An arginine in a loop, next to a helix rich in basic and hydrophobic side chains, marks this site on a TusA family sulfurtransferase from Thiomicrospira. The binder is an antibody Fv. All structures and outcomes here come from comparing computer predictions, and none is measured.

Target: MFEVDLRGLVCPMPLIRLKKVLVEQRDVAEFKLLLSDRGALKDVPAFCHQAGLDAEVSKDEETLIIWVKRRQNTIEQDKI

Starting Fv: VH: QVQLQQSRAELARPGASVKMSCKASGYNFTNDNMQWVKQRPGQALEWIGYINPYNGYTKNNQKFKDKATLTADKSSSTAYMQLSSLTSDDSAVYYCARGRGPFDYWGQGTTLTVSS VL: DIVLTQSPAILSVTPGDSVSLSCRASQSVNYDLHWYQQRSHESPRLLITYALLPNSGIPSRFSGNGSGTDFTLNINSVETEDFGMYFCQQDENLPLTFGGGTKLEIK

In silico complex, binder last:
Amino acid sequence: MFEVDLRGLVCPMPLIRLKKVLVEQRDVAEFKLLLSDRGALKDVPAFCHQAGLDAEVSKDEETLIIWVKRRQNTIEQDKI
Amino acid sequence: QVQLQQSRAELARPGASVKMSCKASGYNFTNDNMQWVKQRPGQALEWIGYINPYNGYTKNNQKFKDKATLTADKSSSTAYMQLSSLTSDDSAVYYCARGRGPFDYWGQGTTLTVSS
Amino acid sequence: DIVLTQSPAILSVTPGDSVSLSCRASQSVNYDLHWYQQRSHESPRLLITYALLPNSGIPSRFSGNGSGTDFTLNINSVETEDFGMYFCQQDENLPLTFGGGTKLEIK
């Protein structure tokens, strides 16, 4: 599990940083995103859907959390 | 750390085939795509395609569909590109590069010269 | 295919000058635009990812700006090792495409 602190960032930065972390942390299967921009509740799950990733939204007190998980067996991704 | 070591320069005749290699080290070879790029002198870089070394899936630029065949050997952490039916237009430097979006590590390139 | 048009084709400067290199896409690539440096007889080196984010180990004089169709690579106070070719690349759509390059040369 890899924690990514994206609090204080607003569109488009949370998504851009997530994309960079996904390519840098190839061996990590699960990411915990900490967010404050409510726009990310739409953007991150939409990106994950198109990229073949699972996204689950939750909340811990005042912090928005999205769990992003790679599907098992590193299945091929058509979107490069 | 991360290194992509490409095979030596090739000299070939028109109509022949060549197979060049790209050996990866310093990371888990199956955890990222391997890209192939063509660079002719004075021309833009051209994307040829990629291979996913985990499952062997490939995606080729339509322009290179019948020209380039991409394979990988997990046990040796080596990606291969075979170029067939060579012409003088295939004379170029060919790079392998790691990545799914940006290409963060590149091999040193393999020069192919096709001459009659 | 998405065409990336770089300008100027050649940029002649003196070390210490600050410069901006342009990359324009034929259709929106959002932030999926990356910049590379290629010195003479070398392979490309990744400078900027996703239009805005420097790659690890890139000197702070390099920065990127833009989104959609208009992108800029900035080099503050050019150093002698910065001369060479600069390319942009998009990964919004397949096939992946590169710009034609800007040659940064000594004046």

Each chain is numbered sequentially. Binder residues are labelled heavy or light, and all others belong to the target. Each mutant is compared with the template, the best design so far.

## Mutant 1

Heavy Y50D accompanies light D32G/L52R. In the template, light D32 forms a salt bridge with K19, heavy Y50 grazes E76 and D78, and light L52 brushes M13 and I16. The mutant ranks far worse. It has no reliable pose, but losing the bridge and placing an acid near two target acids are plausible costs.

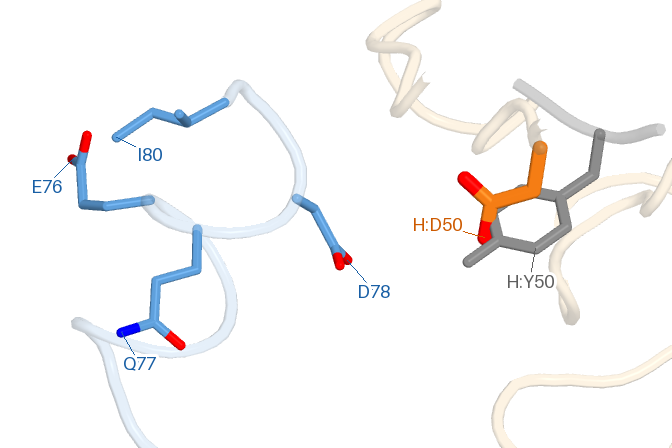
Heavy Y50D near E76, Q77, D78 and I80, with the old side chain gray, the new one orange and target residues blue. Only one of the repeated predictions is pictured each time, with dashes for its possible hydrogen bonds; the text counts only contacts that most of the models share.

## Mutant 2

Heavy R100E and light L53K/L94P alter three contacts: heavy R100 lies against the like-charged R26, light L53 against I16, R17 and K20, and light L94 against I80. By the model, binding is far less likely. No dependable structure emerges, though the new lysine may be repelled by R17 and K20.

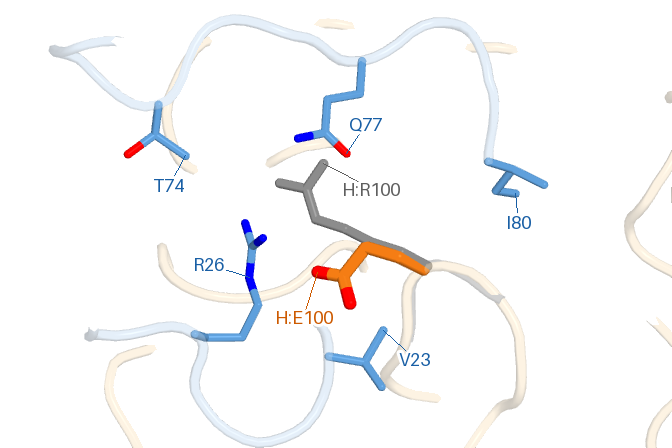
Heavy R100E, overlaid on the template's pose, with V23, R26, T74, Q77 and I80.

## Mutant 3

Heavy R98Q/P102L replaces two residues without steady target contacts, and light Y31H replaces a ring resting on P12 and I16. This is a better predicted binder and becomes the template. Heavy Q98 now meets R26, heavy L102 reaches V23, and light H31 keeps the tyrosine's partners. Less positive charge near R26 and added hydrophobic contact may both help.

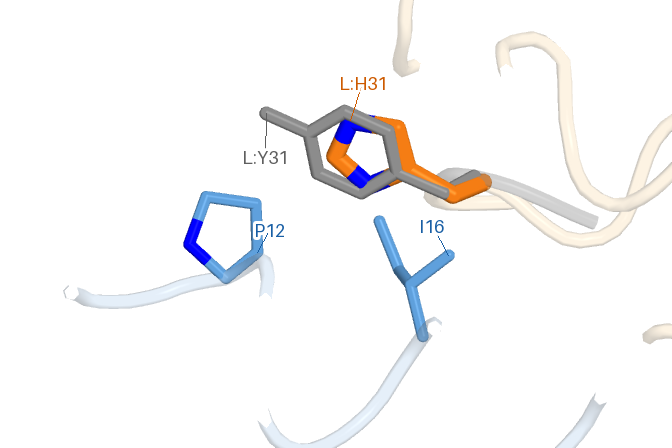
Light Y31H with P12 and I16.

## Mutant 4

The replacements are heavy N28V/N31G and light L52K. Heavy N31 hydrogen-bonds to D27, which heavy N28 skims, while light L52 lightly touches M13 and I16. The result ranks far worse and cannot be placed confidently. Glycine's inability to make that side-chain hydrogen bond may contribute.

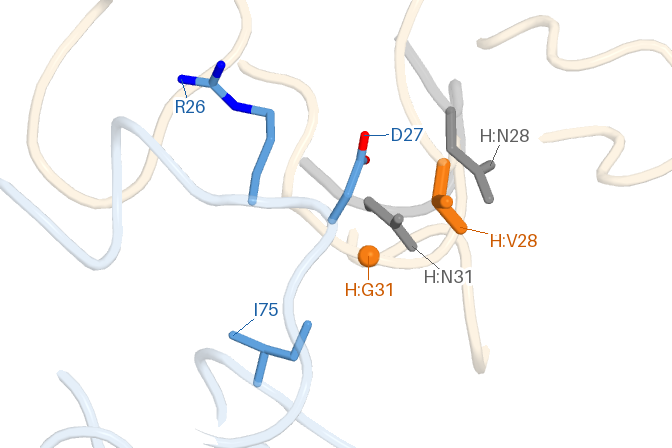
Heavy N28V/N31G with R26, D27 and I75.

## Mutant 5

Heavy R100E is paired with light L52F/P54V. Heavy R100 now brushes D78 and I80, light L52 grazes M13 and I16, and the backbone of light P54 hydrogen-bonds to K20. Predicted binding is far poorer. With no settled pose, repulsion from D78 and a loosened light-chain loop are only guesses.

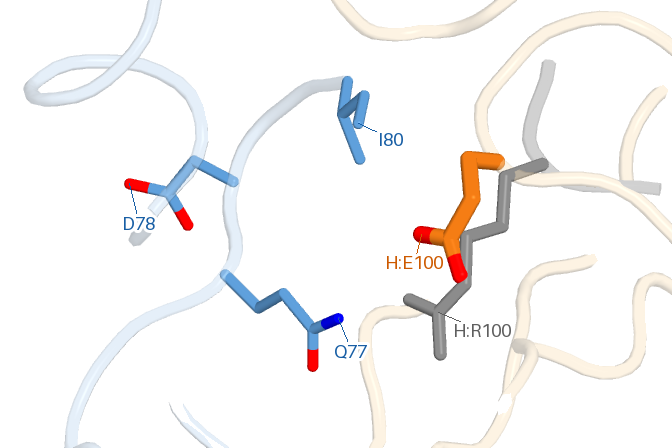
Heavy R100E with Q77, D78 and I80.

## Mutant 6

Heavy Y54T alone removes a ring that leans on Q72. The mutant is far less likely to bind, by the model, and its placement is uncertain. Threonine is probably too small to supply the tyrosine's packing surface.

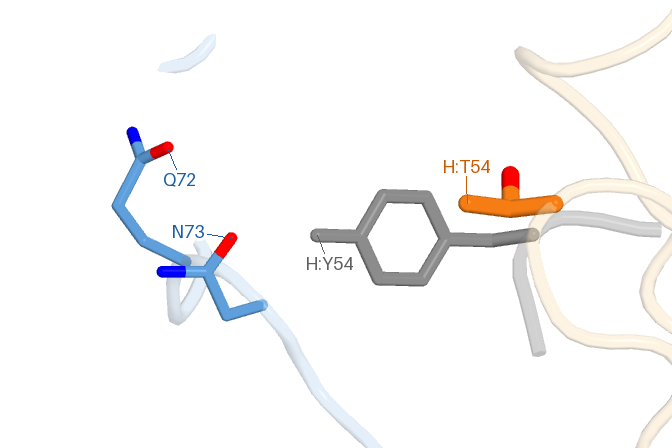
Heavy Y54T with Q72 and N73.

## Mutant 7

Heavy N31D/R100L comes with light Y50D. Heavy N31 hydrogen-bonds to D27, heavy R100 skims D78 and I80, and light Y50 covers I16, K19 and K20. This combination ranks far worse, without a trustworthy pose. An acid facing D27 and a ring lost from the helix could each hurt.

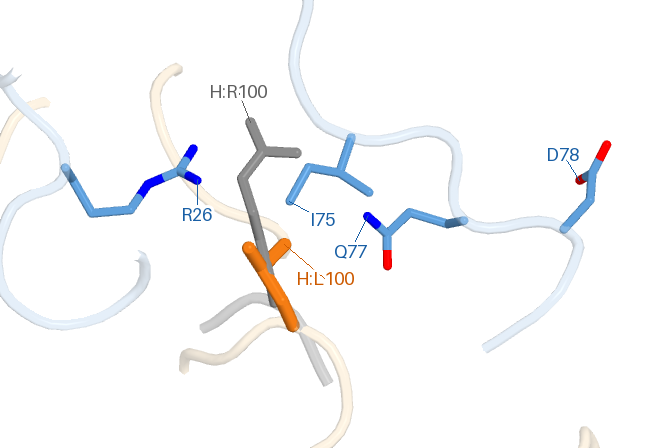
Heavy R100L with R26, I75, Q77 and D78.

## Mutant 8

In heavy Q98R/R100Q with light P54L, the outgoing glutamine contacts R26, the arginine grazes D78 and I80, and the proline's backbone bonds to K20. The mutant ranks worse. Light L54 keeps the backbone bond and heavy Q100 meets R26, but heavy R98 has no steady contact and heavy D104 loses its salt bridge to R26. The restored arginine may compete for that aspartate.

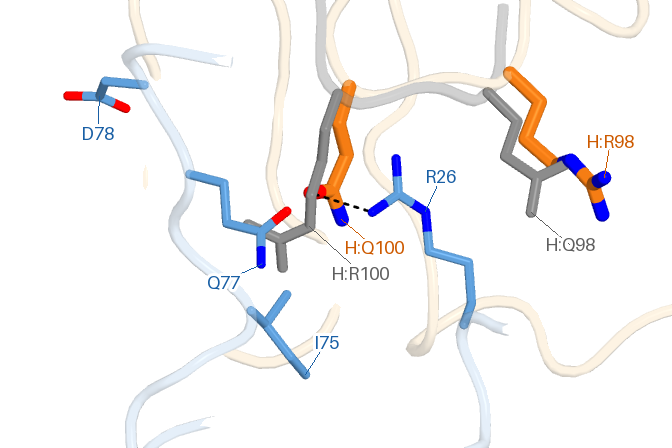
Heavy Q98R/R100Q with R26, I75, Q77 and D78.

## Mutant 9

Heavy N52E/Q98W joins light D91W. Heavy N52 has no lasting contact, heavy Q98 rests on R26, and light D91 just reaches I80. The outcome is a far poorer predicted binder. Two tryptophans may crowd the interface, but there is no reliable structure to check.

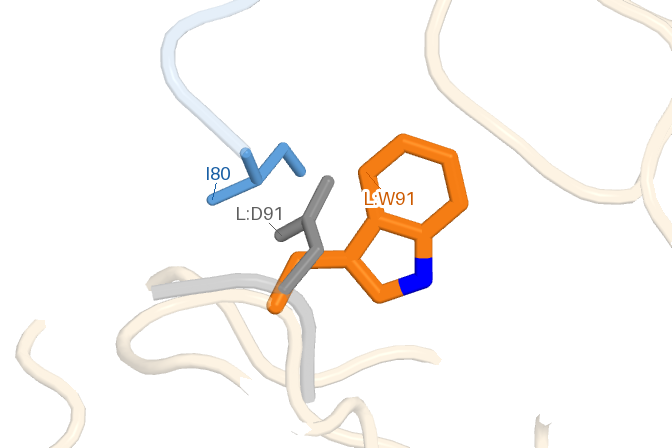
Light D91W, overlaid on the template's pose, with I80.

## Mutant 10

Light D91E lengthens an acid in marginal contact with I80. It ranks better and is carried forward. The glutamate still only grazes I80, while heavy Q98 gains a hydrogen bond to R26. The local contact does not explain the gain, which may reflect a small shift in how the Fv sits.

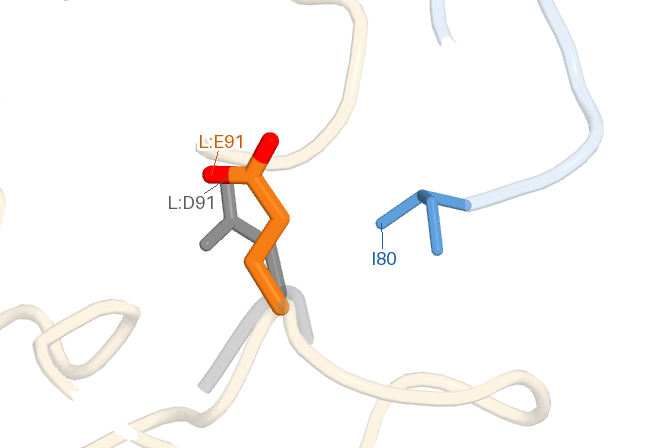
Light D91E with I80.

## Mutant 11

Heavy Q98R is combined with light H31Y/E91S. Heavy Q98 hydrogen-bonds to R26, light H31 sits on P12 and I16, and light E91 brushes I80. The model makes binding far less likely. Both light positions keep their contacts and light Y50 gains one with I16, but heavy R98 presses a positive charge against R26 without the hydrogen bond. That repulsion is the likeliest cause.

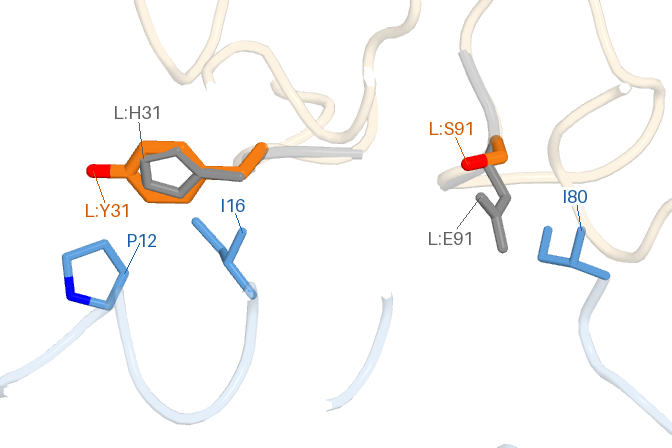
Light H31Y/E91S with P12, I16 and I80.

## Mutant 12

Heavy N33Y enlarges a residue with no consistent target contact. It ranks about the same, so the template stays. The tyrosine skims Q77 and heavy K59 gains a salt bridge to D78, with no evident net benefit.

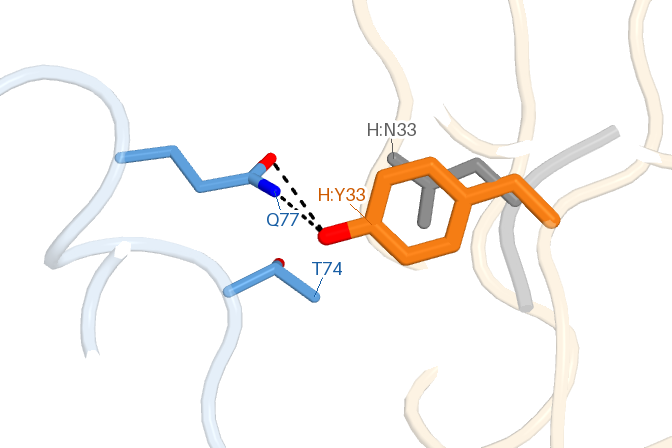
Heavy N33Y with T74 and Q77.

## Mutant 13

Heavy T58S trims a methyl group from a residue without a steady target partner. The ranking is essentially unchanged, and the template is retained. Serine also finds no partner, which probably explains the indifference.

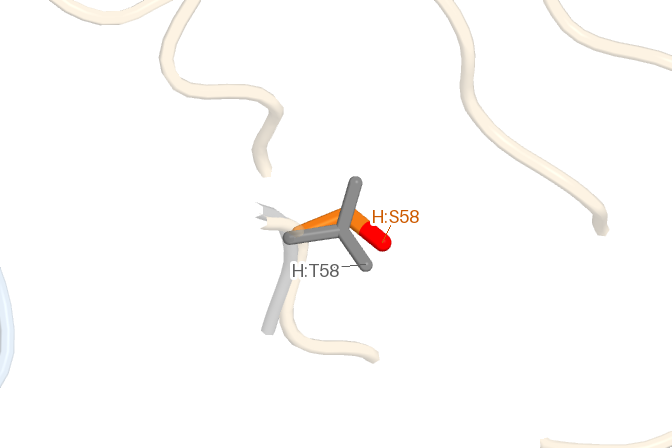
Heavy T58S, with no target residue close enough to draw.

## Mutant 14

Heavy N33Y/T58S/R100K combines the previous two replacements with a change to heavy R100, which now lies near the like-charged R70. The mutant ranks better and becomes the template. Heavy Y33 packs against D78 and hydrogen-bonds to it, and heavy Y57 gains contact with I75. Heavy S58 has no steady contact, and heavy K100 remains near R70. Since the first two replacements are neutral singly, the lysine or the combination probably helps, perhaps by letting the new tyrosine settle on D78.

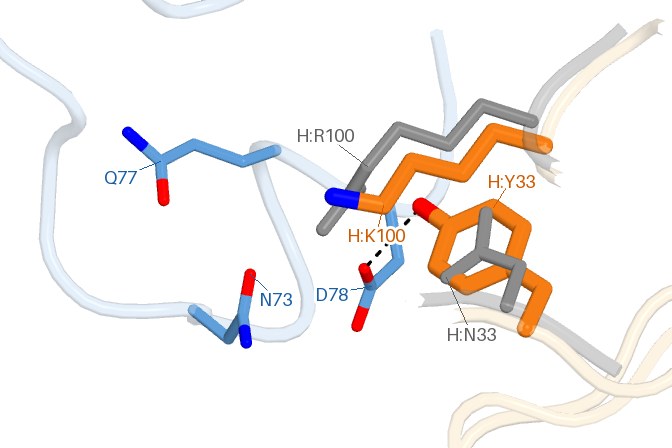
Heavy N33Y/R100K with N73, Q77 and D78.

## Mutant 15

Light L53F puts a ring where leucine nestles among I16, R17 and K20. It is a poorer predicted binder. Phenylalanine keeps those contacts and adds M13, but light H31 loses P12, suggesting that the extra bulk displaces the neighbouring loop.

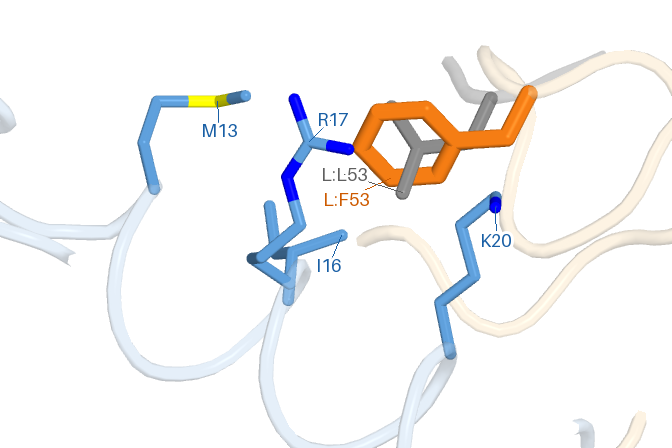
Light L53F with M13, I16, R17 and K20.

## Mutant 16

Heavy Q98K changes only the glutamine lying against R26. It ranks far worse. The lysine holds no steady contact, heavy D104 loses its bridge to R26, and heavy K100 moves from near R70 to R26, although light P54 gains a backbone bond to K20. As with arginine, positive charge here appears to spoil the surroundings of R26.

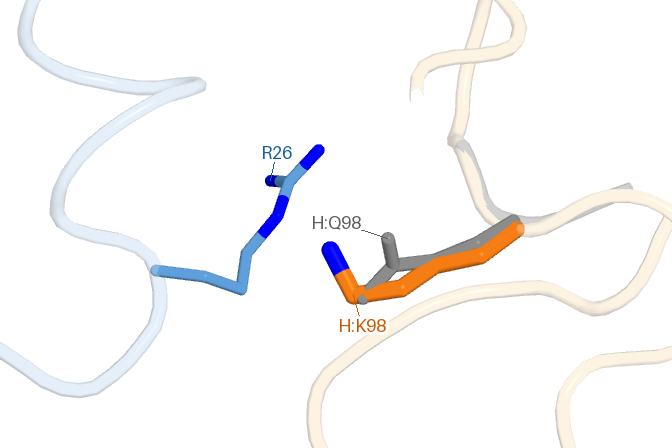
Heavy Q98K with R26.

## The resulting design

Mutant 14 is the overall best, carrying heavy N33Y/T58S/R98Q/R100K/P102L and light Y31H/D91E. It ranks far better than the start, and its interface is predicted with moderate confidence.

Final Fv: VH: QVQLQQSRAELARPGASVKMSCKASGYNFTNDYMQWVKQRPGQALEWIGYINPYNGYSKNNQKFKDKATLTADKSSSTAYMQLSSLTSDDSAVYYCAQGKGLFDYWGQGTTLTVSS VL: DIVLTQSPAILSVTPGDSVSLSCRASQSVNHDLHWYQQRSHESPRLLITYALLPNSGIPSRFSGNGSGTDFTLNINSVETEDFGMYFCQQEENLPLTFGGGTKLEIK

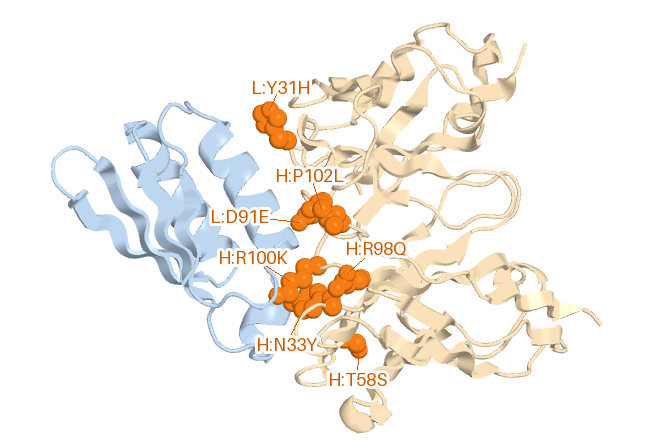
The final complex, with the target pale blue, the binder pale orange and side chains that differ from the start as orange spheres.

## What the target wants

Around R26, the predictions favor neutral glutamine at heavy 98, with heavy D32 and D104 supplying salt bridges. Nearby, heavy N31 hydrogen-bonds to D27 and heavy L102 covers V23, though neither is tested alone.

Toward the target's C-terminus, they favor tyrosines, most clearly at heavy 54. Heavy Y33, Y50, N52 and N55 hydrogen-bond to D78, with heavy Y57 packed alongside.

Along the helix bearing K19, the favored design offers an acid at light 32, rings at light 31 and 50, and leucine rather than phenylalanine at light 53. Glutamate is preferred to aspartate at light 91, apparently indirectly.

The clearest things to avoid, by the model, are positive charge at heavy 98, loss of the ring at heavy 54 and extra bulk at light 53. Aspartate at heavy or light 50 and glutamate at heavy 100 are also suspect, but are seen only alongside other replacements.